Biochemist: How does a binder cover greasy helical surfaces while accommodating the charged side chains on neighboring strands? That is the problem at this site on an AraC effector-binding domain-containing protein from Bacillales.

The target is: MTGTIVRLPEKHFIGMSFSGSFQTLIAGMPGHWGDFLKRQDEIAQVIEPTVRYDISDENRSFQMHTEYVAVEVENFAHIPQKMVGFTIPARTYAKFTHVGPMTQVQNTYTQLFQWLHAQGLQMDESALRLERYDERYIPSMHAADRVENTYEIFIPLLDK

The starting minibinder is: NDDAEALKEAAALAKKAVKELVDEKGDVTLEDIYNKIKNYDDIPADKKEEILKRLLDAFPYIPKAAYAMGSLDSDTIVTLVIGFLESLGEDN

Backbone model:
Amino acid sequence: MTGTIVRLPEKHFIGMSFSGSFQTLIAGMPGHWGDFLKRQDEIAQVIEPTVRYDISDENRSFQMHTEYVAVEVENFAHIPQKMVGFTIPARTYAKFTHVGPMTQVQNTYTQLFQWLHAQGLQMDESALRLERYDERYIPSMHAADRVENTYEIFIPLLDK
Amino acid sequence: NDDAEALKEAAALAKKAVKELVDEKGDVTLEDIYNKIKNYDDIPADKKEEILKRLLDAFPYIPKAAYAMGSLDSDTIVTLVIGFLESLGEDN
């Protein structure tokens, strides 16, 4: 697996946040995806209607773990009840693509970690990790064991 | 009751399967764990199917969490899987 270095512009998101320990989030995130999918139509000004993000704030220093399930929007003119709006600044990422059943996602993460190390690249641990899902795999909706399941992982790199 | 308790009991058997796998193989992957549980005849078939579906749905988050913790080693993966199995059947 080979990563690609990409620059993403500033992005605005509206979605739902979930906080807890890693154990709590692992147990709850499939249900949280389902909850978001039921309410996503309430969000106006969506930039890519078929694209959803899982955005991770896994701040190891403070042991606070927050996941967002969200869509990119043009603005925050209207935020549905119990949703949040937030902005991620422009920055550089290492982009990786997973293809295959979710039983193989560990292999994808192993290879991306090895690739980053081999390139002398380091994750910015203070920044947010993005996972971009489109119609090729929608968590909670599509079967996790499909061989065609595809999504993209963006590892934030040091600024500049 | 009853469905949640049956799931909790089945999850305890799945946890036992994971511990046996680690004793047998040492270093294990999520795919190894999935296959061990799938082939573990002590788990009632209907609850095994449910556990495997929930585990599969959680798989994107287990390696992700391990990576955030700084280690994709077997011990970290196993710790997260055990915690997940312990959460099944709980009223949360």
């Amino acid at each position: 697996m080979t990563g690609t270095i990409v620059r993403l512009p500033e992005k605005h998101f509206i979605g739902m946040s979930f906080s807890g320990s890693f154990q709590t989030l692992i147990a709850g995130m499939p249900g949280h995806w389902g909850d978001f999918l039921k309410r996503q139509d309430e969000i106006a000004q969506v930039i890519e209607p078929t694209v959803r993000y899982d955005i991770s704030d896994e701040n190891r220093s403070f042991q606070m773990h927050t996941e967002y399930v969200a869509v990119e929007v043009e603005n925050f003119a209207h935020i549905p009840q119990k949703m949040v709006g937030f902005t991620i600044p422009a920055r550089t990422y290492a982009k990786f693509t997973h293809v295959g059943p979710m039983t193989q996602v560990q292999n994808t993460y192993t290879q991306l970690f090895q690739w980053l190390h081999a390139q002398g690249l380091q994750m910015d641990e203070s920044a947010l990790r993005l996972e971009r899902y489109d119609e090729r795999y929608i968590p909670s909706m599509h079967a996790a064991d499909r061989v065609e399941n595809t999504y993209e992982i963006f590892i934030p790199l040091l600024d500049k | 009751n009853d469905d949640a308790e049956a799931l909790k009991e089945a999850a305890a058997l799945a946890k036992k399967a994971v511990k046996e796998l680690v004793d047998e193989k040492g270093d294990v992957t999520l795919e190894d764990i999935y296959n061990k549980i799938k082939n573990y005849d002590d788990i009632p078939a209907d609850k095994k199917e449910e556990i495997l579906k929930r585990l599969l749905d959680a798989f994107p988050y287990i390696p992700k969490a391990a990576y955030a913790m700084g280690s994709l080693d077997s011990d970290t993966i196993v710790t997260l899987v055990i915690g997940f199995l312990e959460s099944l059947g709980e009223d949360n």

Structural biologist: All the structures and outcomes here are computed predictions, untested by experiment.

Biochemist: Could the binder mutations p.Ile33Val, p.Leu56Pro and p.Asp57Lys boost binding?

Structural biologist: No, predicted binding falls sharply. Binder Leu56 and Asp57 originally meet target Ala144 and Pro30, while binder Ile33 has no lasting contact. The variant cannot be placed reliably. Proline may disrupt helix 3, though its effect isn't isolated.

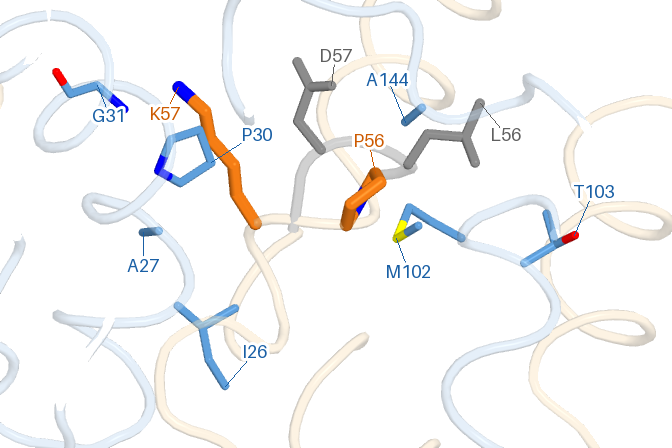
Mutations p.Leu56Pro and p.Asp57Lys overlaid on the earlier pose near target Pro30 and Ala144, with old side chains gray, new ones orange and target residues blue. The close-ups each come from a single predicted structure, whose polar contacts are dashed; the text goes by what most predictions agree on, which may be fewer bonds.

Biochemist: Is p.Leu80Arg bad news?

Structural biologist: Yes, modelled binding suffers badly, and no dependable pose emerges. Leu80, on binder helix 4, rests against target Ile26, a hydrophobic neighbor that probably suits a long, charged side chain poorly.

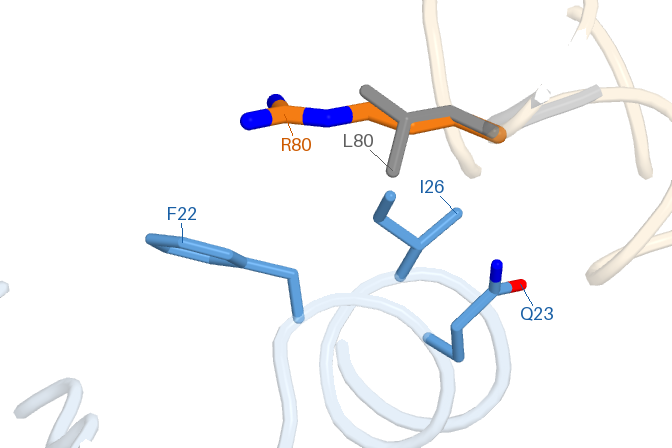
Mutation p.Leu80Arg overlaid on the earlier pose, beside target Phe22, Gln23 and Ile26.

Biochemist: What affinity change is expected for p.Phe59Met?

Structural biologist: A large predicted increase, making this the running best. Either side chain reaches from binder helix 3 to target Met102 and Thr103, and binder Leu56 now meets target Asp145. Flexible methionine may fit there more easily than a rigid ring.

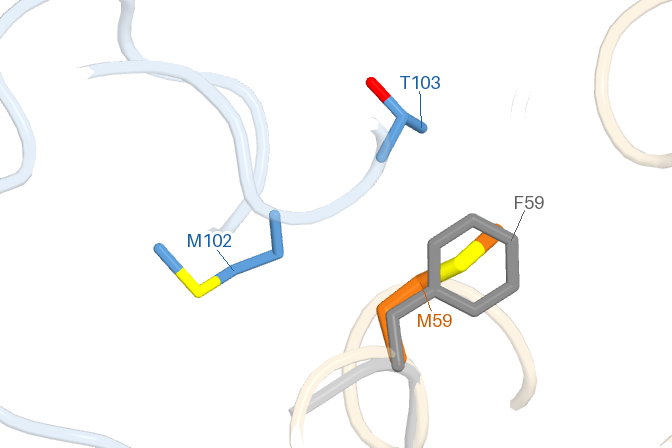
Mutation p.Phe59Met beside target Met102 and Thr103.

Biochemist: Would a variant with p.Glu49Lys, p.Thr79Asp and p.Gly89Ala bind better or worse than the running best?

Structural biologist: About the same, by prediction, so it isn't kept. Binder positions 49 and 89 make no stable contact, and 79 only grazes target Gln23. Binder Phe84 gains a backbone hydrogen bond to that glutamine, without evident benefit.

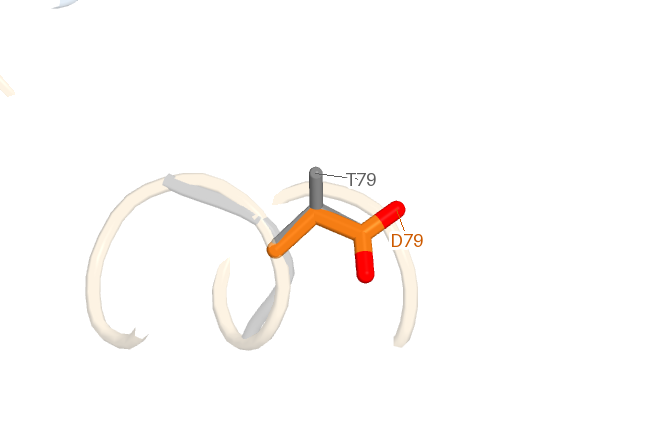
Mutation p.Thr79Asp, with no target residue close enough to draw.

Biochemist: Should the combination of p.Lys19Arg, p.Pro63Ala and p.Thr79Asp be avoided?

Structural biologist: No, predicted binding improves, and all three join the running best. Binder Ala63 keeps target Tyr109 but releases Val105 and Gln106. Binder Leu72 and Phe84 gain backbone hydrogen bonds to target Gln106 and Gln23, respectively. Binder positions 19 and 79 contribute little or no contact, so alanine may be letting helix 3 settle, but no variant tests it alone.

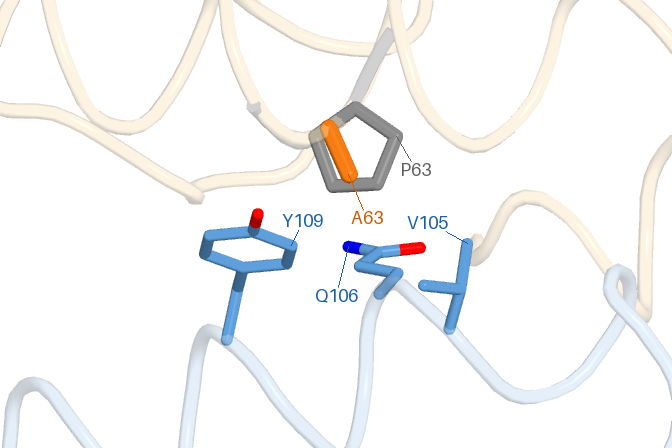
Mutation p.Pro63Ala beside target Val105, Gln106 and Tyr109.

Biochemist: Could p.Asp57Lys, p.Met59Phe and p.Ala65Leu strengthen binding?

Structural biologist: No, it is predicted to weaken greatly. Binder Lys57 still meets target Pro30, and binder Leu65 reaches beyond target Phe22 to Ile26 and Glu58. Binder Phe59, however, loses target Met102. Undoing the favorable methionine plausibly explains part of the drop.

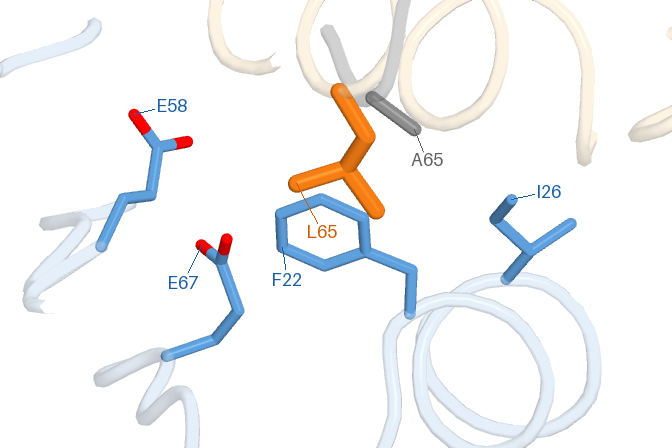
Mutation p.Ala65Leu among target Phe22, Ile26, Glu58 and Glu67.

Biochemist: Are p.Glu31Lys, p.Ala65Ser and p.Tyr67Ile bad news?

Structural biologist: No, the prediction is neutral. Binder positions 31 and 65 keep target Thr103 and Phe22, respectively. Binder Ile67 retains target Tyr109 and Phe113 while losing Leu112 and Arg129, suggesting that a smaller hydrophobic group suffices.

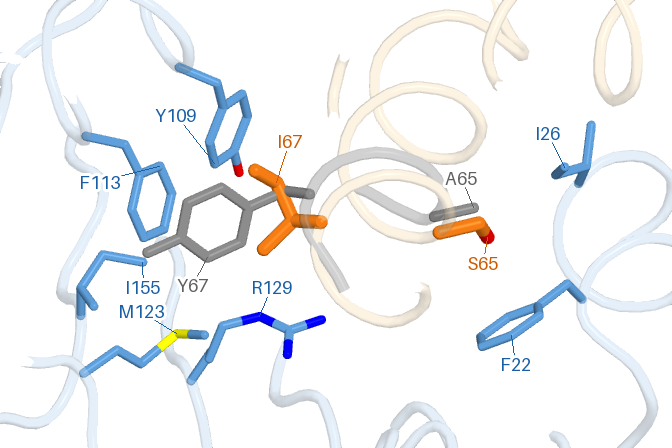
Mutations p.Tyr67Ile and p.Ala65Ser near target Phe22, Tyr109 and Phe113.

Biochemist: What is the expected affinity change for p.Lys64Gln?

Structural biologist: None to speak of. Lys64, on binder helix 3, forms salt bridges with target Asp54, Glu67 and Glu131. Glutamine gives these up, hydrogen bonding to target Tyr109 and touching Arg129. Perhaps the bridges only just repay the cost of stripping water from the charges.

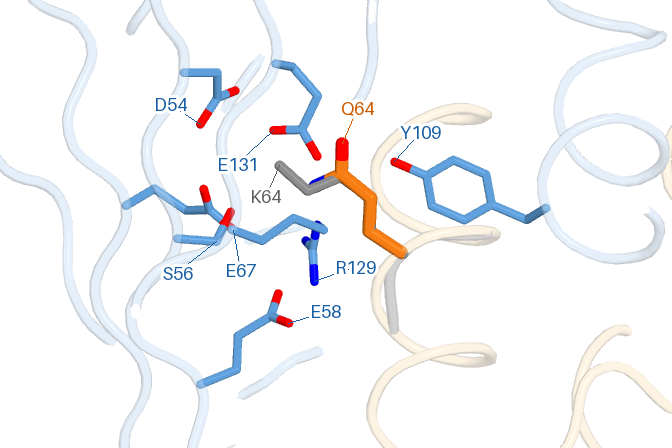
Mutation p.Lys64Gln among target Asp54, Glu67, Tyr109 and Glu131.

Biochemist: Would a variant carrying p.Leu56Tyr, p.Met59Trp and p.Phe84Tyr bind the target better or worse than the running best?

Structural biologist: Much worse, as modelled. Binder Tyr56 adds a hydrogen bond to target Thr103, and binder Tyr84 picks up target Ala27. But binder Trp59 loses target Met102, and Glu31 and Tyr34 on binder helix 2 lose target Thr103. The bulky rings at 56 and 59 may crowd that patch.

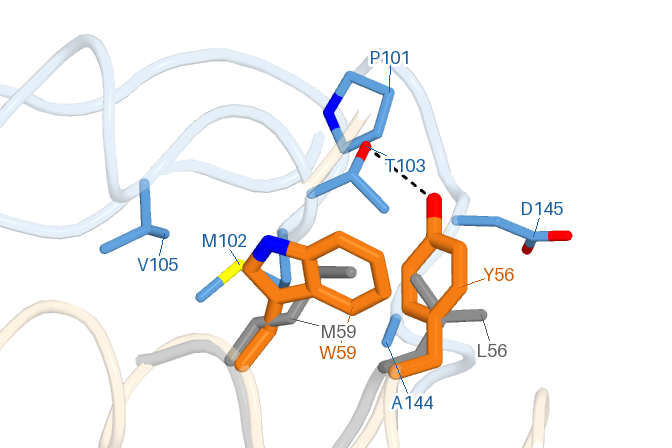
Mutations p.Leu56Tyr and p.Met59Trp near target Met102, Thr103 and Asp145.

Biochemist: Should a variant with p.Thr29His, p.Ala58Asn and p.Ala63Tyr be avoided?

Structural biologist: Yes, computed binding drops steeply. Binder His29 and Tyr63 both engage target Gln106, and binder Asn58 leans on target Ile26 and Pro30. Meanwhile binder Met59 loses target Met102, and binder Lys64 loses packing against target Tyr109 and Glu131. Added bulk may displace helix 3.

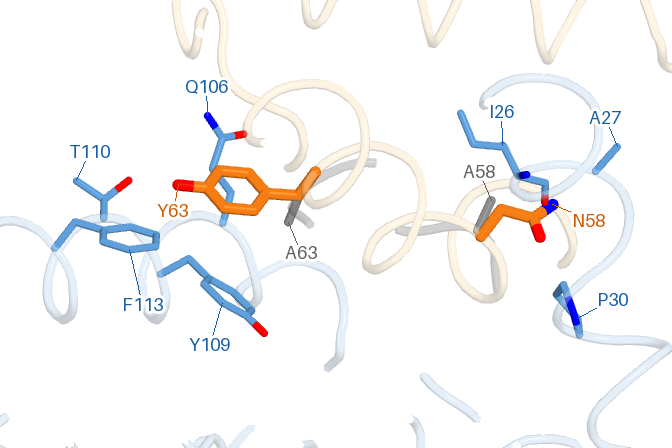
Mutations p.Ala63Tyr and p.Ala58Asn near target Ile26, Pro30, Gln106 and Tyr109.

Biochemist: Could p.Pro60Trp boost binding?

Structural biologist: No, it is expected to reduce it. The proline on binder helix 3 touches target Met102. Tryptophan also reaches target Pro30, Trp33, Val105 and Pro139 and hydrogen bonds to Tyr133, but binder Tyr61 loses its hydrogen bond to target Trp33, gaining one to Glu67. Disturbing that neighbor may outweigh the extra packing.

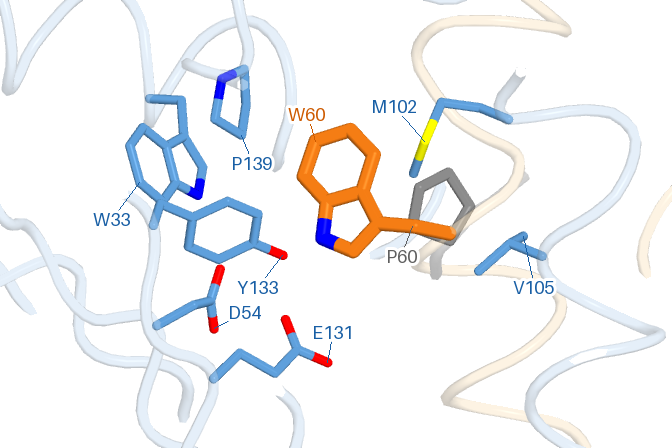
Mutation p.Pro60Trp among target Trp33, Met102, Tyr133 and Pro139.

Biochemist: Is p.Tyr67Phe bad news for binding?

Structural biologist: No, predicted binding holds level. The ring keeps target Tyr109, Leu112, Phe113 and Arg129 and adds Met123 and Ile155. The hydroxyl seems dispensable in this largely hydrophobic pocket.

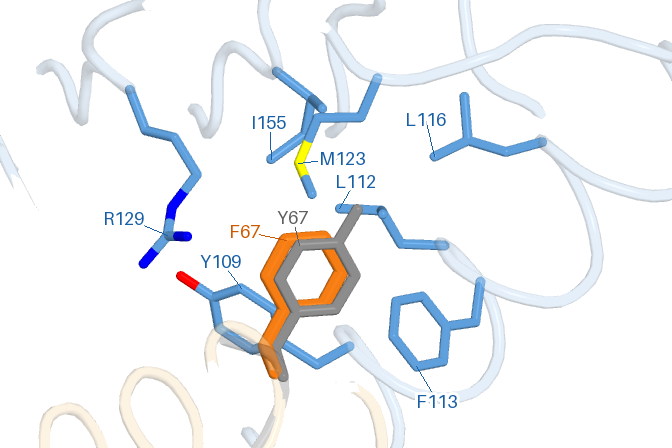
Mutation p.Tyr67Phe among target Tyr109, Leu112, Phe113 and Met123.

Biochemist: What affinity change is expected from p.Asn1Ser, p.Tyr67Trp and p.Phe84His?

Structural biologist: Essentially none. Binder Trp67 extends to target Leu116, Met123 and Ile155, binder His84 preserves the contacts with target Gln23 and Ile26, and the binder's first residue stays uninvolved. Filling the pocket further brings no apparent reward.

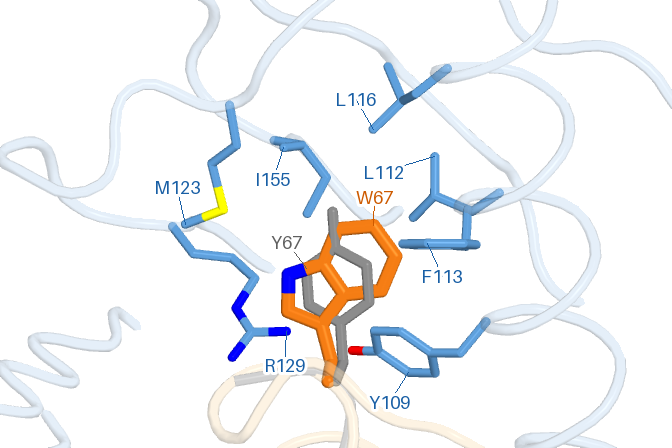
Mutation p.Tyr67Trp among target Phe113, Leu116, Met123 and Ile155.

Biochemist: Would a variant with p.Leu56Lys, p.Ala63Tyr and p.Met69Arg bind better or worse?

Structural biologist: Far worse than the running best, by prediction. Binder Lys56 forms a salt bridge with target Asp145, and binder Arg69 stays against target Phe22. Binder Tyr63 trades target Tyr109 for Val105 and Gln106, while binder Leu30, Glu31 and Met59 all lose packing. Bulk at 63 is again a suspect, though never isolated.

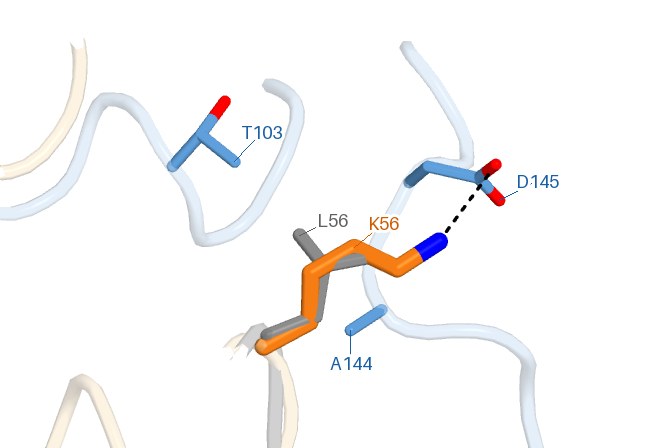
Mutation p.Leu56Lys beside target Thr103, Ala144 and Asp145.

Biochemist: Should p.Tyr67Met be avoided?

Structural biologist: Not necessarily, since it is modelled as neutral. Methionine loses target Arg129 but still covers Tyr109, Leu112 and Phe113, so an aromatic ring appears unnecessary.

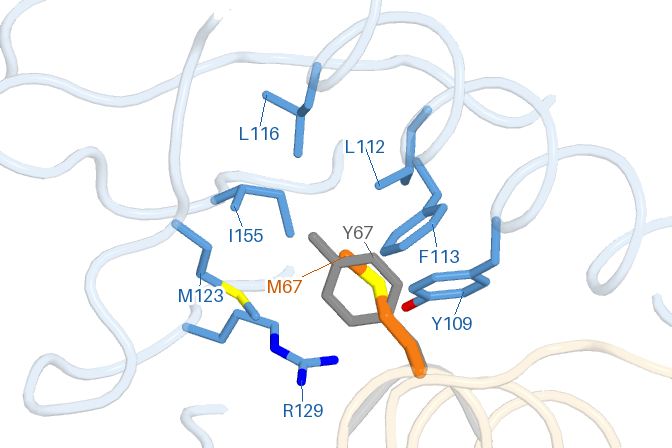
Mutation p.Tyr67Met among target Tyr109, Leu112 and Phe113.

Biochemist: Could p.Glu31Asp, p.Leu80Phe and p.Ser87Val tighten binding?

Structural biologist: No, it is expected to stay level. Binder Asp31 adds a hydrogen bond to target Thr103, and binder position 87 still only brushes target Ala27. Binder Phe80 spreads over target Phe22, Gln23 and Ile26, but the backbone hydrogen bonds to that glutamine disappear. Gains and losses may cancel.

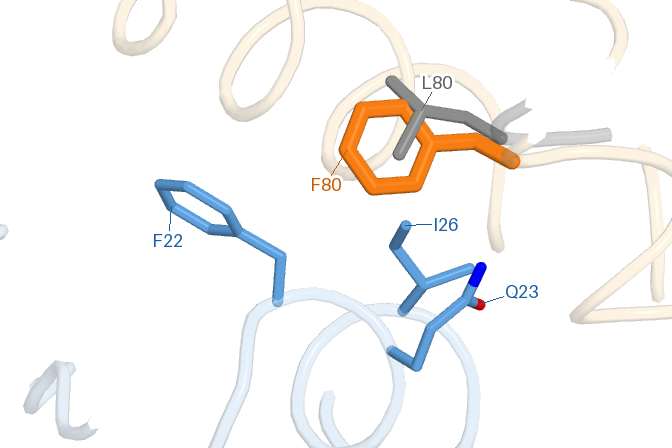
Mutation p.Leu80Phe beside target Phe22, Gln23 and Ile26.

Biochemist: Is p.Leu80His bad news?

Structural biologist: No, computed binding hardly moves. Histidine loses the backbone hydrogen bond to target Gln23 but stays against Ile26. Being shorter than arginine and mostly uncharged may make it acceptable there.

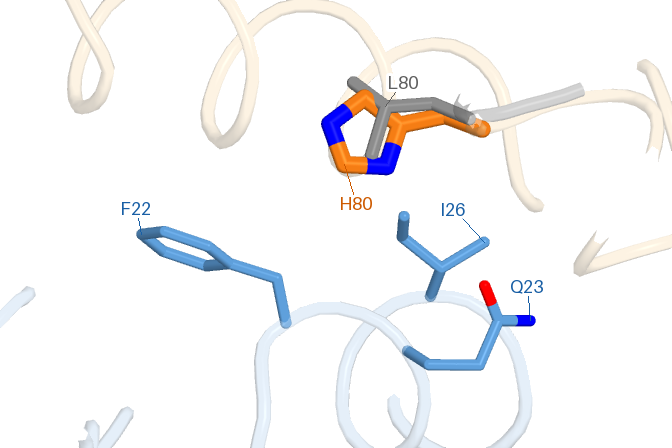
Mutation p.Leu80His beside target Phe22, Gln23 and Ile26.

Biochemist: What is the expected affinity change for p.Ala58Ser, p.Leu72Ile and p.Leu80Ile?

Structural biologist: A large predicted decrease, with a different pose. Binder loop residue 72 leaves target Gln106, Tyr109 and Thr110 for Ala27, while binder residue 80 moves from target Gln23 and Ile26 to Gln106. Binder residue 58 loses its faint contacts. Isoleucine's branching may fit poorly, but the contacts don't reveal the cause.

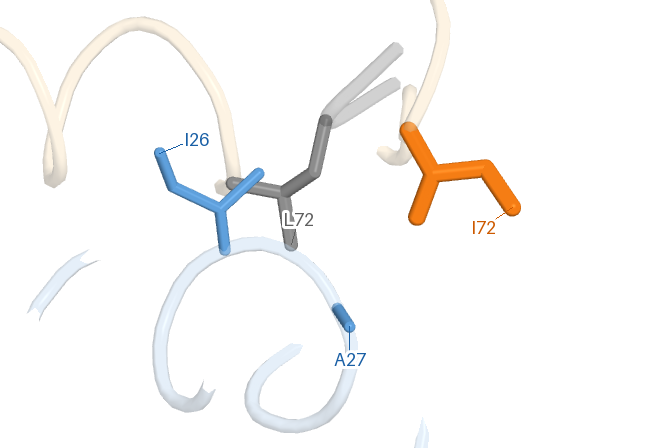
Mutation p.Leu72Ile near target Ile26 and Ala27, with the old binder overlaid on the new pose.

Biochemist: Which design comes out best overall?

Structural biologist: The one carrying p.Phe59Met, p.Lys19Arg, p.Pro63Ala and p.Thr79Asp. It is predicted to bind far better than the start, with a confidently modelled interface.

Its sequence is: NDDAEALKEAAALAKKAVRELVDEKGDVTLEDIYNKIKNYDDIPADKKEEILKRLLDAMPYIAKAAYAMGSLDSDTIVDLVIGFLESLGEDN

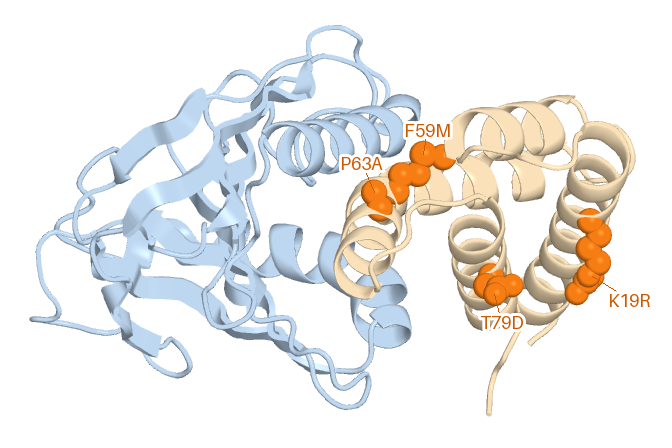
The final complex, with the target pale blue, the binder pale orange and side chains that differ from the start as orange spheres.

Biochemist: So what does this target want from a binder?

Structural biologist: The predictions favor an interface carried by binder helix 3, flanked by helices 2 and 4 and the Leu72 loop. The clearest preference is methionine over an aromatic ring at binder position 59, against target Met102 and Thr103. Compact residues look best at binder positions 60 and 63, proline and alanine respectively, though the evidence at 63 comes from combined mutations. Binder Tyr61 hydrogen bonds to target Trp33 and Asp54 but is never varied.

Elsewhere the binder has latitude. Position 64 accepts lysine or glutamine by the acidic cluster, 67 takes hydrophobic side chains of several sizes, and 80 tolerates leucine, phenylalanine or histidine against target Ile26. The predictions disfavor arginine at 80, tryptophan at 60, and the combinations containing proline at 56, tyrosine at 63 or isoleucines at 72 and 80. They favor preserving the fit of helix 3 over adding bulk for extra contacts.